User: What is the target, and where does the binder sit?

Model: It is a DUF3783 domain-containing protein from Euryarchaeota, possibly just one domain of it. The site is a strand edge and the helices around it, which a 64-residue minibinder meets with two helices and the loop between them. All structures and binding effects here are model predictions, and experiments might show otherwise.

User: The target sequence is: MKKQKHIVIYGYNKEDVNKLIIFLENKLDVKLEIISASGKESFKIADILENSESTFFEEKEEKVVMFLDFLDEEIRYLLYNFSEINIPKPLFCVLTEHNIEWNFDKLIMDLKEERKHFEEKRKSESSC

The starting binder, our first reference, is: SEEERKRIIGALLFSIAYRLIIKYSKKGGASVDFDGDYDFNEMSDEEFEKVAKEIIEYYEKLNQ

Modelled complex:
């Protein structure tokens, strides 16, 4: 019996979204419910989740994948094997009781800053 | 196998880091970009303690 999982996707065209769906459903034995944030950048994430019927996918420079109800091992699997999908790497995040109240464009901006911060920390401590 | 042991330990470290983000990300985006930039399968205890401290400090500053 397959568990249903929910994921917010932003910034991928439909073809790349389909590659991600196929990969995740096959590898994790789950049924995905896709929630598109395309065209909803100024909306609160809570509102995007409540009006989740859109199948509009618009390619953008910034890509986001937000996990709603994934197990941590499922998230780790995707992260470690993401290059196999051959789609651009997104900003990865999880839904929290705090960020659900943010507008999606604020989420994008914050995720870019978080990635930059931790990338700089890893590089400075990985003095190869 | 040694490879399987490393994968199991890496999964535990990932789970701990993930839960720290959830616990501390009151005003942050809750980013989980731990892929190849964090090699948890090969991470020493000292390296992980530093990662954990950085996660806590980052979000605590944001939550202030």

Binder D33 touches target F92, hydrogen-bonds to its backbone and forms a salt bridge with R115, while binder D37 pairs with target R122. What does D33L/D37A do?

Model: It comes out behind in the prediction, with no reliable pose. Losing both acids probably costs their attraction to the arginines. Throughout, residues numbered above 64 are the target's and the rest are the binder's.

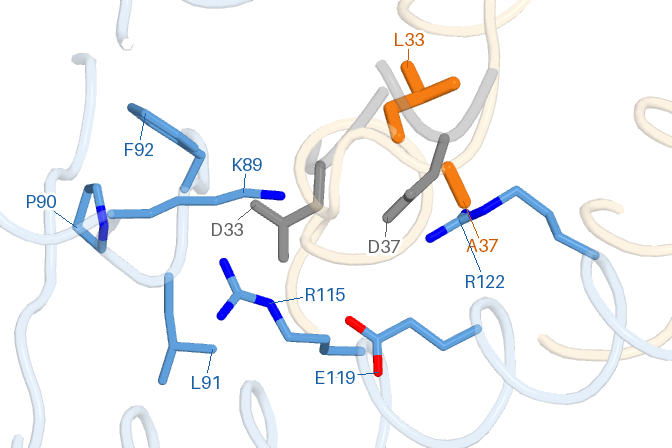
D33L/D37A is overlaid on the reference pose near target F92, R115 and R122, with old side chains gray, new ones orange and target residues blue. Throughout, dashed lines are the polar contacts of just the one model drawn; a bond that most other predictions lack is treated as absent in the text.

User: Loop residue G36 has no lasting target contact. What about G36A?

Model: This is predicted to be strongly deleterious, and the binder's placement becomes uncertain. In this version of the loop, glycine may allow a bend that alanine resists.

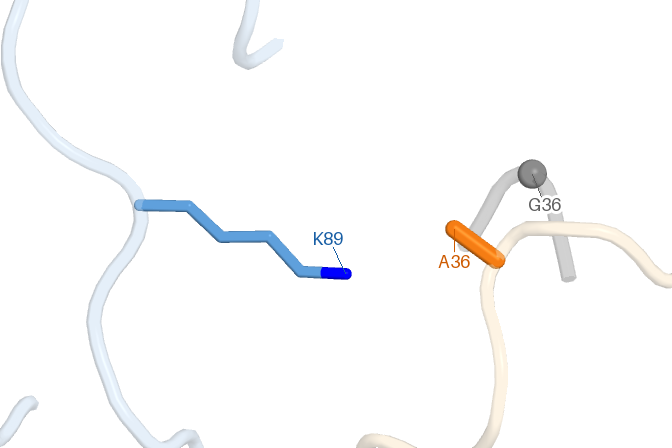
G36A is overlaid on the reference pose near target K89.

User: V32 pairs its backbone with F92 and contacts F67, C93 and V94; K50, in the second helix, touches E125. How does V32I/K50E fare?

Model: It is predicted to be neutral, so the reference stays. I32 keeps those contacts and adds I75, while E50 puts a negative charge near E125. A gain and a penalty may cancel, or both may be small.

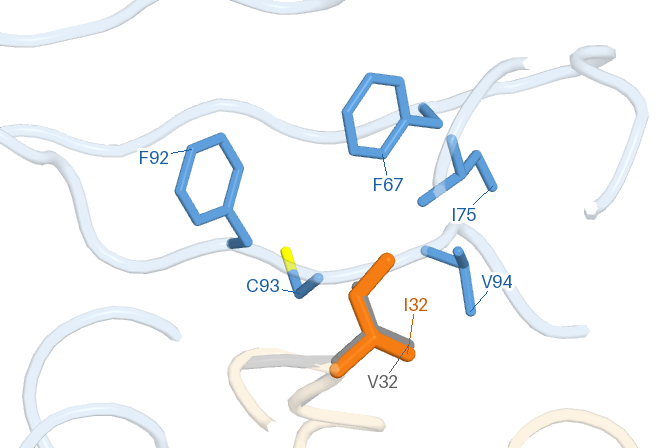
V32I is shown among target F67, I75, F92 and V94.

User: And Y38F/E54D? Y38 rests on R122 and hydrogen-bonds to Y80 through its backbone; E54 touches K121, near the like-charged E125.

Model: The mutant comes out level in the prediction and is not kept. F38 preserves both contacts, suggesting the hydroxyl is dispensable. D54 hydrogen-bonds to H117 and touches F118 and K121.

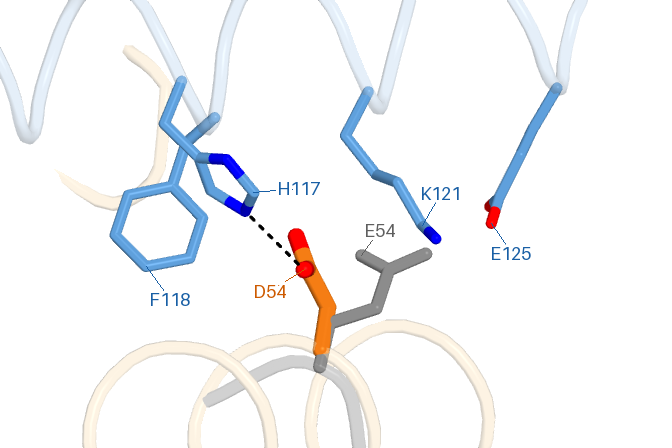
E54D is shown with target H117, F118, K121 and E125.

User: G10, in the first helix, grazes R76, and the loop backbone at G29 hydrogen-bonds to N99 and E114. What of G10W/G29R?

Model: It falls far behind in the prediction, without a dependable pose. Large side chains may not fit where glycine approaches the target, though either replacement could be responsible.

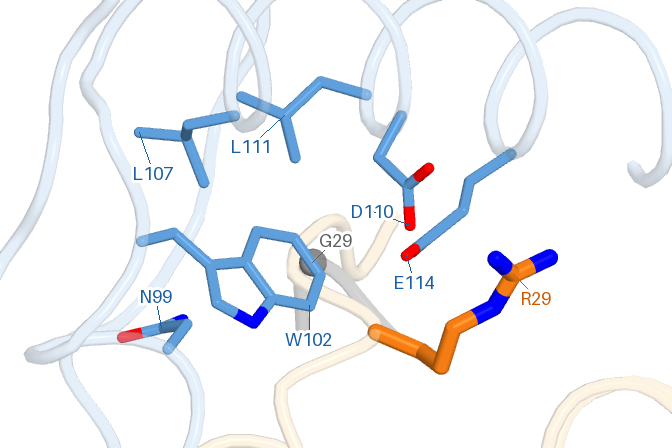
G29R is overlaid on the reference pose near target N99, D110 and E114.

User: K26 leans on H98, and Y58 lies against E114, H117 and F118. What happens with K26R/Y58E?

Model: The pair is predicted to be very harmful, and no clear binding mode emerges. Trading a ring for an acid beside E114 could cause repulsion, but its effect cannot be separated from that of K26R.

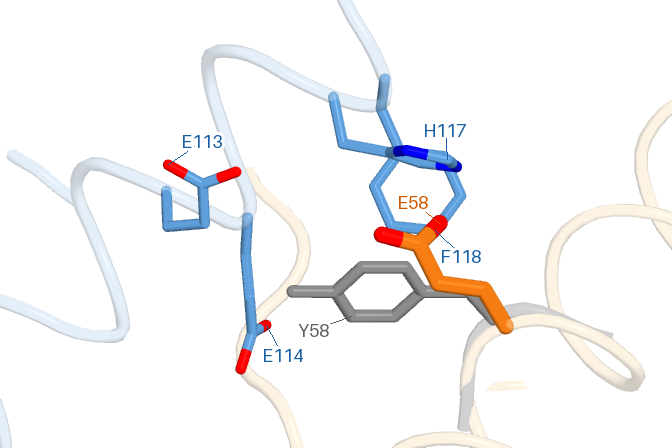
Y58E is overlaid on the reference pose near target E114, H117 and F118.

User: A30 pairs backbones with V94, and Y59 hydrogen-bonds to E114. How about A30R/Y59H?

Model: This mutant comes out far behind in the prediction and cannot be placed reliably. Arginine may crowd the strand pairing, and the shorter histidine may miss E114.

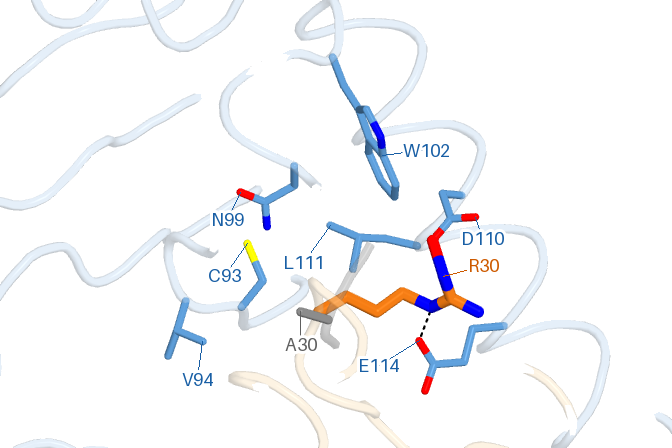
A30R is shown near target V94, N99 and E114.

User: F14 sits against D72, R76 and L79, while S31 hydrogen-bonds with the F92 backbone and, through its own backbone, E114. What does F14Y/S31W give?

Model: It is predicted to be deleterious, leaving the pose uncertain. Tryptophan in a serine's space seems the likelier cause, although the two replacements come together.

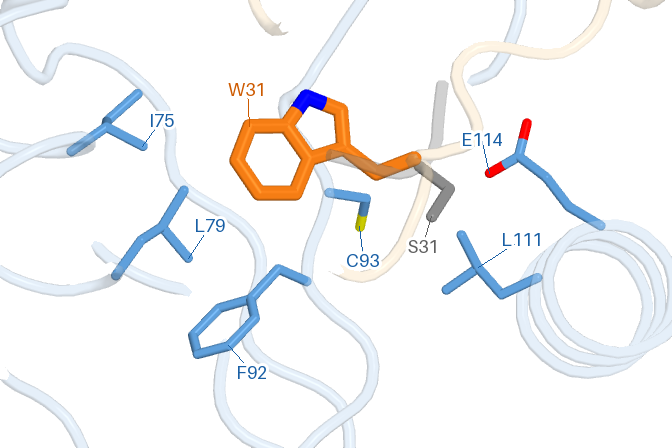
S31W is shown near target F92, C93, L111 and E114.

User: Back to E54, which touches K121 and lies near E125. What about E54N?

Model: It comes out ahead in the prediction and becomes the reference. N54 still touches K121 and now hydrogen-bonds to E125, so the neutral amide plausibly turns repulsion into attraction. Elsewhere, S31 switches a hydrogen bond from the F92 backbone to E114.

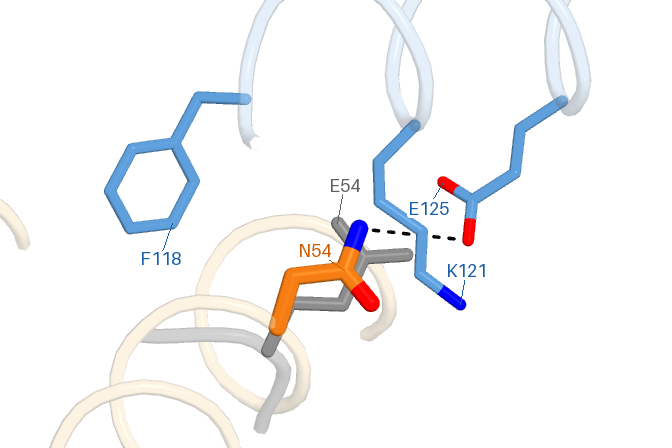
E54N is shown with target F118, K121 and E125.

User: D35 forms a salt bridge with K89, and G36 still has no steady partner. How does D35L/G36A compare?

Model: It is predicted to be strongly beneficial, and both replacements join the reference. The salt bridge goes, but the L35 backbone hydrogen-bonds to Y80 and A36 settles against L79 and Y80. F14 trades D72 for Y80, R19 pairs with D72 and F34 meets F118, while S31 loses its new bond to E114 and V32 leaves F67. Since G36A alone is predicted to be very harmful, leucine probably lets the loop rearrange so that alanine reaches a hydrophobic patch.

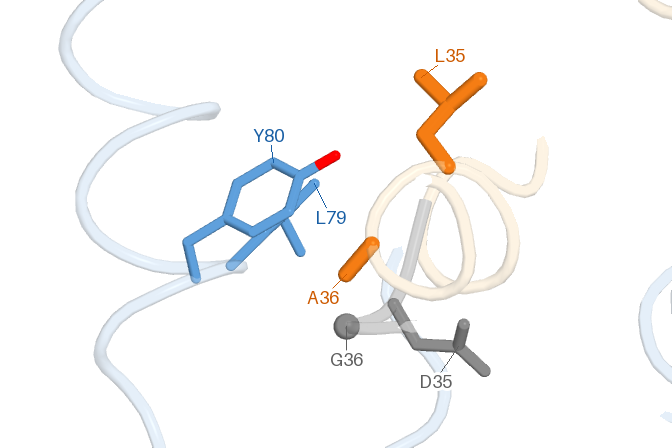
D35L/G36A is shown near target L79 and Y80, with the previous binder overlaid on the new pose.

User: Y18, in the first helix, contacts D72, I75 and V94; Y58 contacts E114, H117 and F118. What about Y18L/Y58T?

Model: Together they are predicted to be harmless, and the reference is unchanged. L18 retains only D72 and T58 only F118, while V32 gains L79 and D33 loses its bond to F92. Neither ring appears essential here.

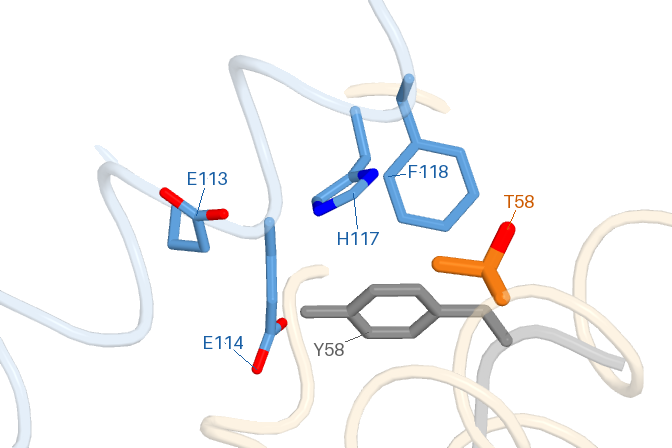
Y58T is shown with target E114, H117 and F118.

User: With Y18 still on D72, I75 and V94, and I55 on F118, what does Y18F/I55A do?

Model: In the prediction it comes out far behind. Both positions keep their partners, and the lost D33 bond to F92 is also missing in the previous mutant, so the contacts do not explain this. Alanine might cover F118 less well or weaken the binder's own core.

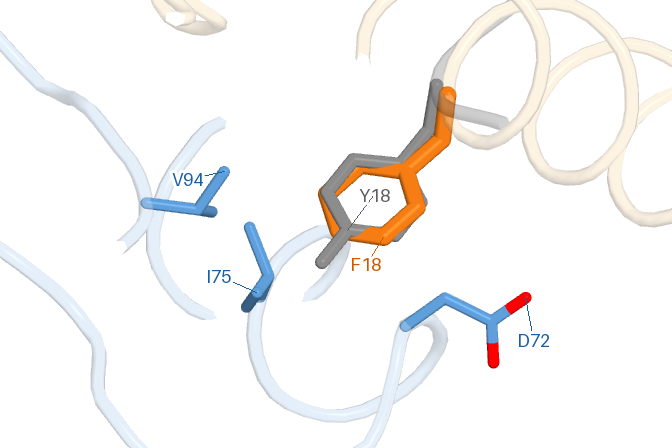
Y18F is shown with target D72, I75 and V94.

User: The A30 backbone now bonds to both V94 and E114. And A30L?

Model: The replacement is predicted to be strongly deleterious. L30 keeps both bonds and presses against V94 and T96, and the K26 backbone gains a bond to H98. However, I22 loses V94 and D33 its bond to F92. The added bulk may displace neighboring parts of the binder.

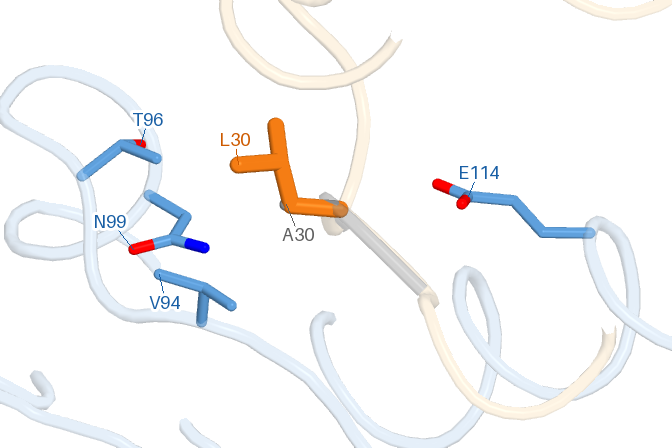
A30L is shown with target V94, T96 and E114.

User: Y18 touches D72, I75 and V94, and A36 touches L79 and Y80. How does Y18L/A36P fare?

Model: It is predicted to be helpful and becomes the reference. L18 touches only D72, while P36 keeps L79 and Y80. The G29 backbone gains a bond to D110, V32 reaches L79, and D33 loses its bond to F92. Proline may steady the loop's bound shape, though neither replacement is tested alone.

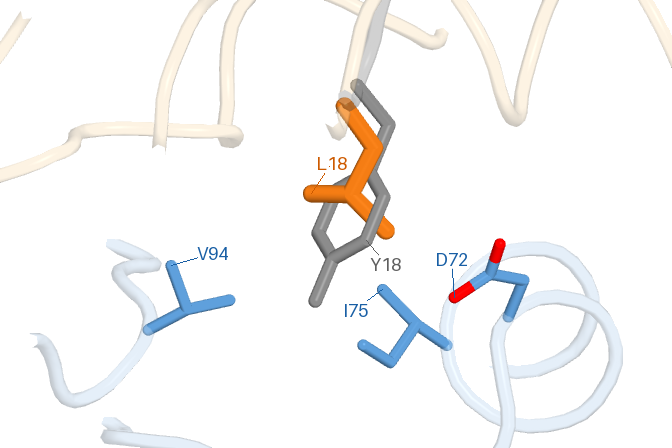
Y18L is shown with target D72, I75 and V94.

User: A11 only brushes R76, while F14 now nestles among I75, R76, L79 and Y80. What about A11M/F14N?

Model: This mutant lands far behind in the prediction. M11 contacts R76, and N14 touches R76 and hydrogen-bonds to Y80 but misses I75 and L79. N41 also loses its bond to R76. A small polar residue probably covers this greasy patch poorly, although methionine may contribute.

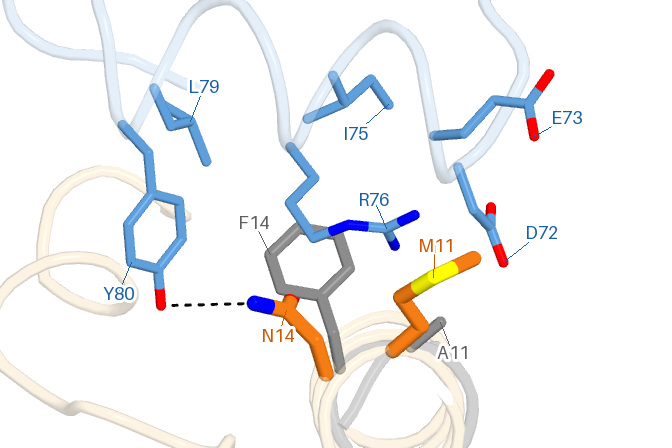
A11M/F14N is shown with target I75, R76, L79 and Y80.

User: F14 has those same partners, and D37 touches R122 and bonds to it through the backbone. What does F14Y/D37K do?

Model: It is predicted to be neutral and is not carried forward. Y14 contacts D72 and R76 and hydrogen-bonds to their backbones, perhaps offsetting lost hydrophobic contact. K37 still touches R122 despite the like-charged K89 nearby, suggesting this loop does not need an acid there.

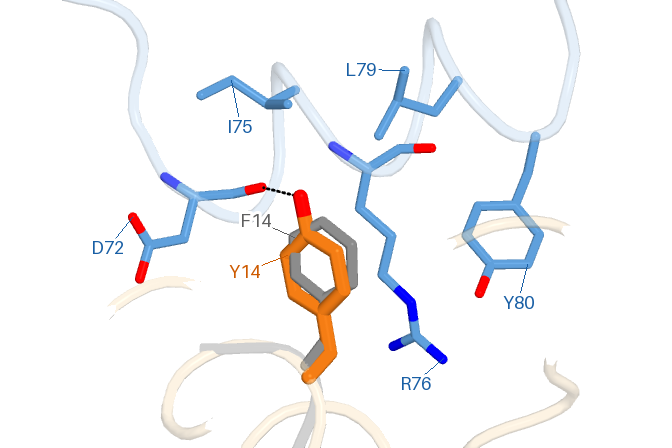
F14Y is shown with target D72, R76, L79 and Y80.

User: A30 still pairs backbones with V94. What about A30V?

Model: Valine is predicted to be very harmful. It keeps the pairing, touches T96 and adds a backbone bond to E114, but G29 loses D110. As with leucine, and possibly arginine, anything larger than alanine seems to disturb the surrounding fit.

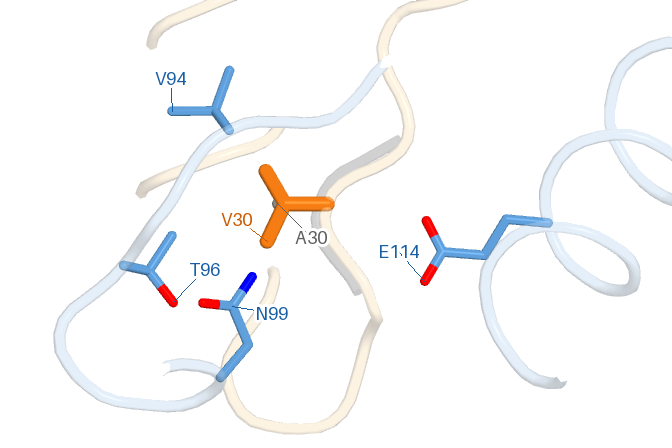
A30V is shown with target V94, T96 and E114.

User: Which design is best overall?

Model: The one carrying Y18L/D35L/G36P/E54N, which comes out far ahead of the start in the prediction and has a confidently modelled interface.

Its sequence is: SEEERKRIIGALLFSIALRLIIKYSKKGGASVDFLPDYDFNEMSDEEFEKVAKNIIEYYEKLNQ

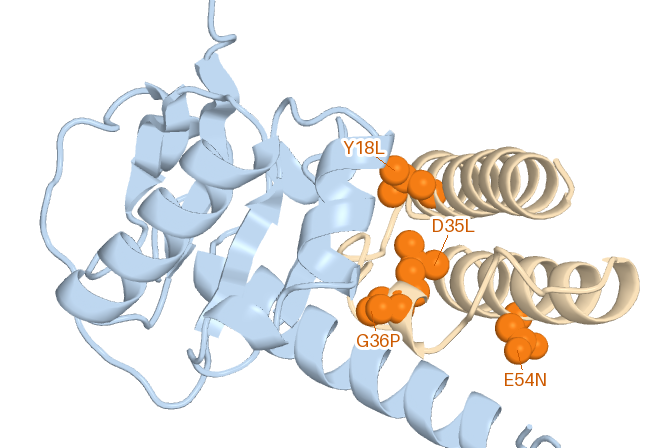
The final complex is shown with the target pale blue, the binder pale orange and side chains that differ from the start as orange spheres.

User: So what does this target want from a binder?

Model: The predictions favor a loop running along the target's strand, with binder A30 and V32 pairing backbones with target V94 and F92. Alanine suits position 30 and a branched hydrophobic residue suits 32. Positions 29 and 31 probably need to stay small, and D33 supplies a salt bridge to target R115.

For the target's L79 and Y80 patch, they favor an aromatic ring at binder position 14, plus leucine at 35 followed by alanine or proline. On the binder's second helix, they favor a neutral amide at 54 facing target E125, and possibly a substantial hydrophobic residue at 55 and tyrosine at 59 beside target E114.

They disfavor extra bulk at 30 and alanine at 36 while D35 remains. Less certainly, because the evidence comes from paired replacements, they also disfavor a small polar residue at 14 and an acid at 58.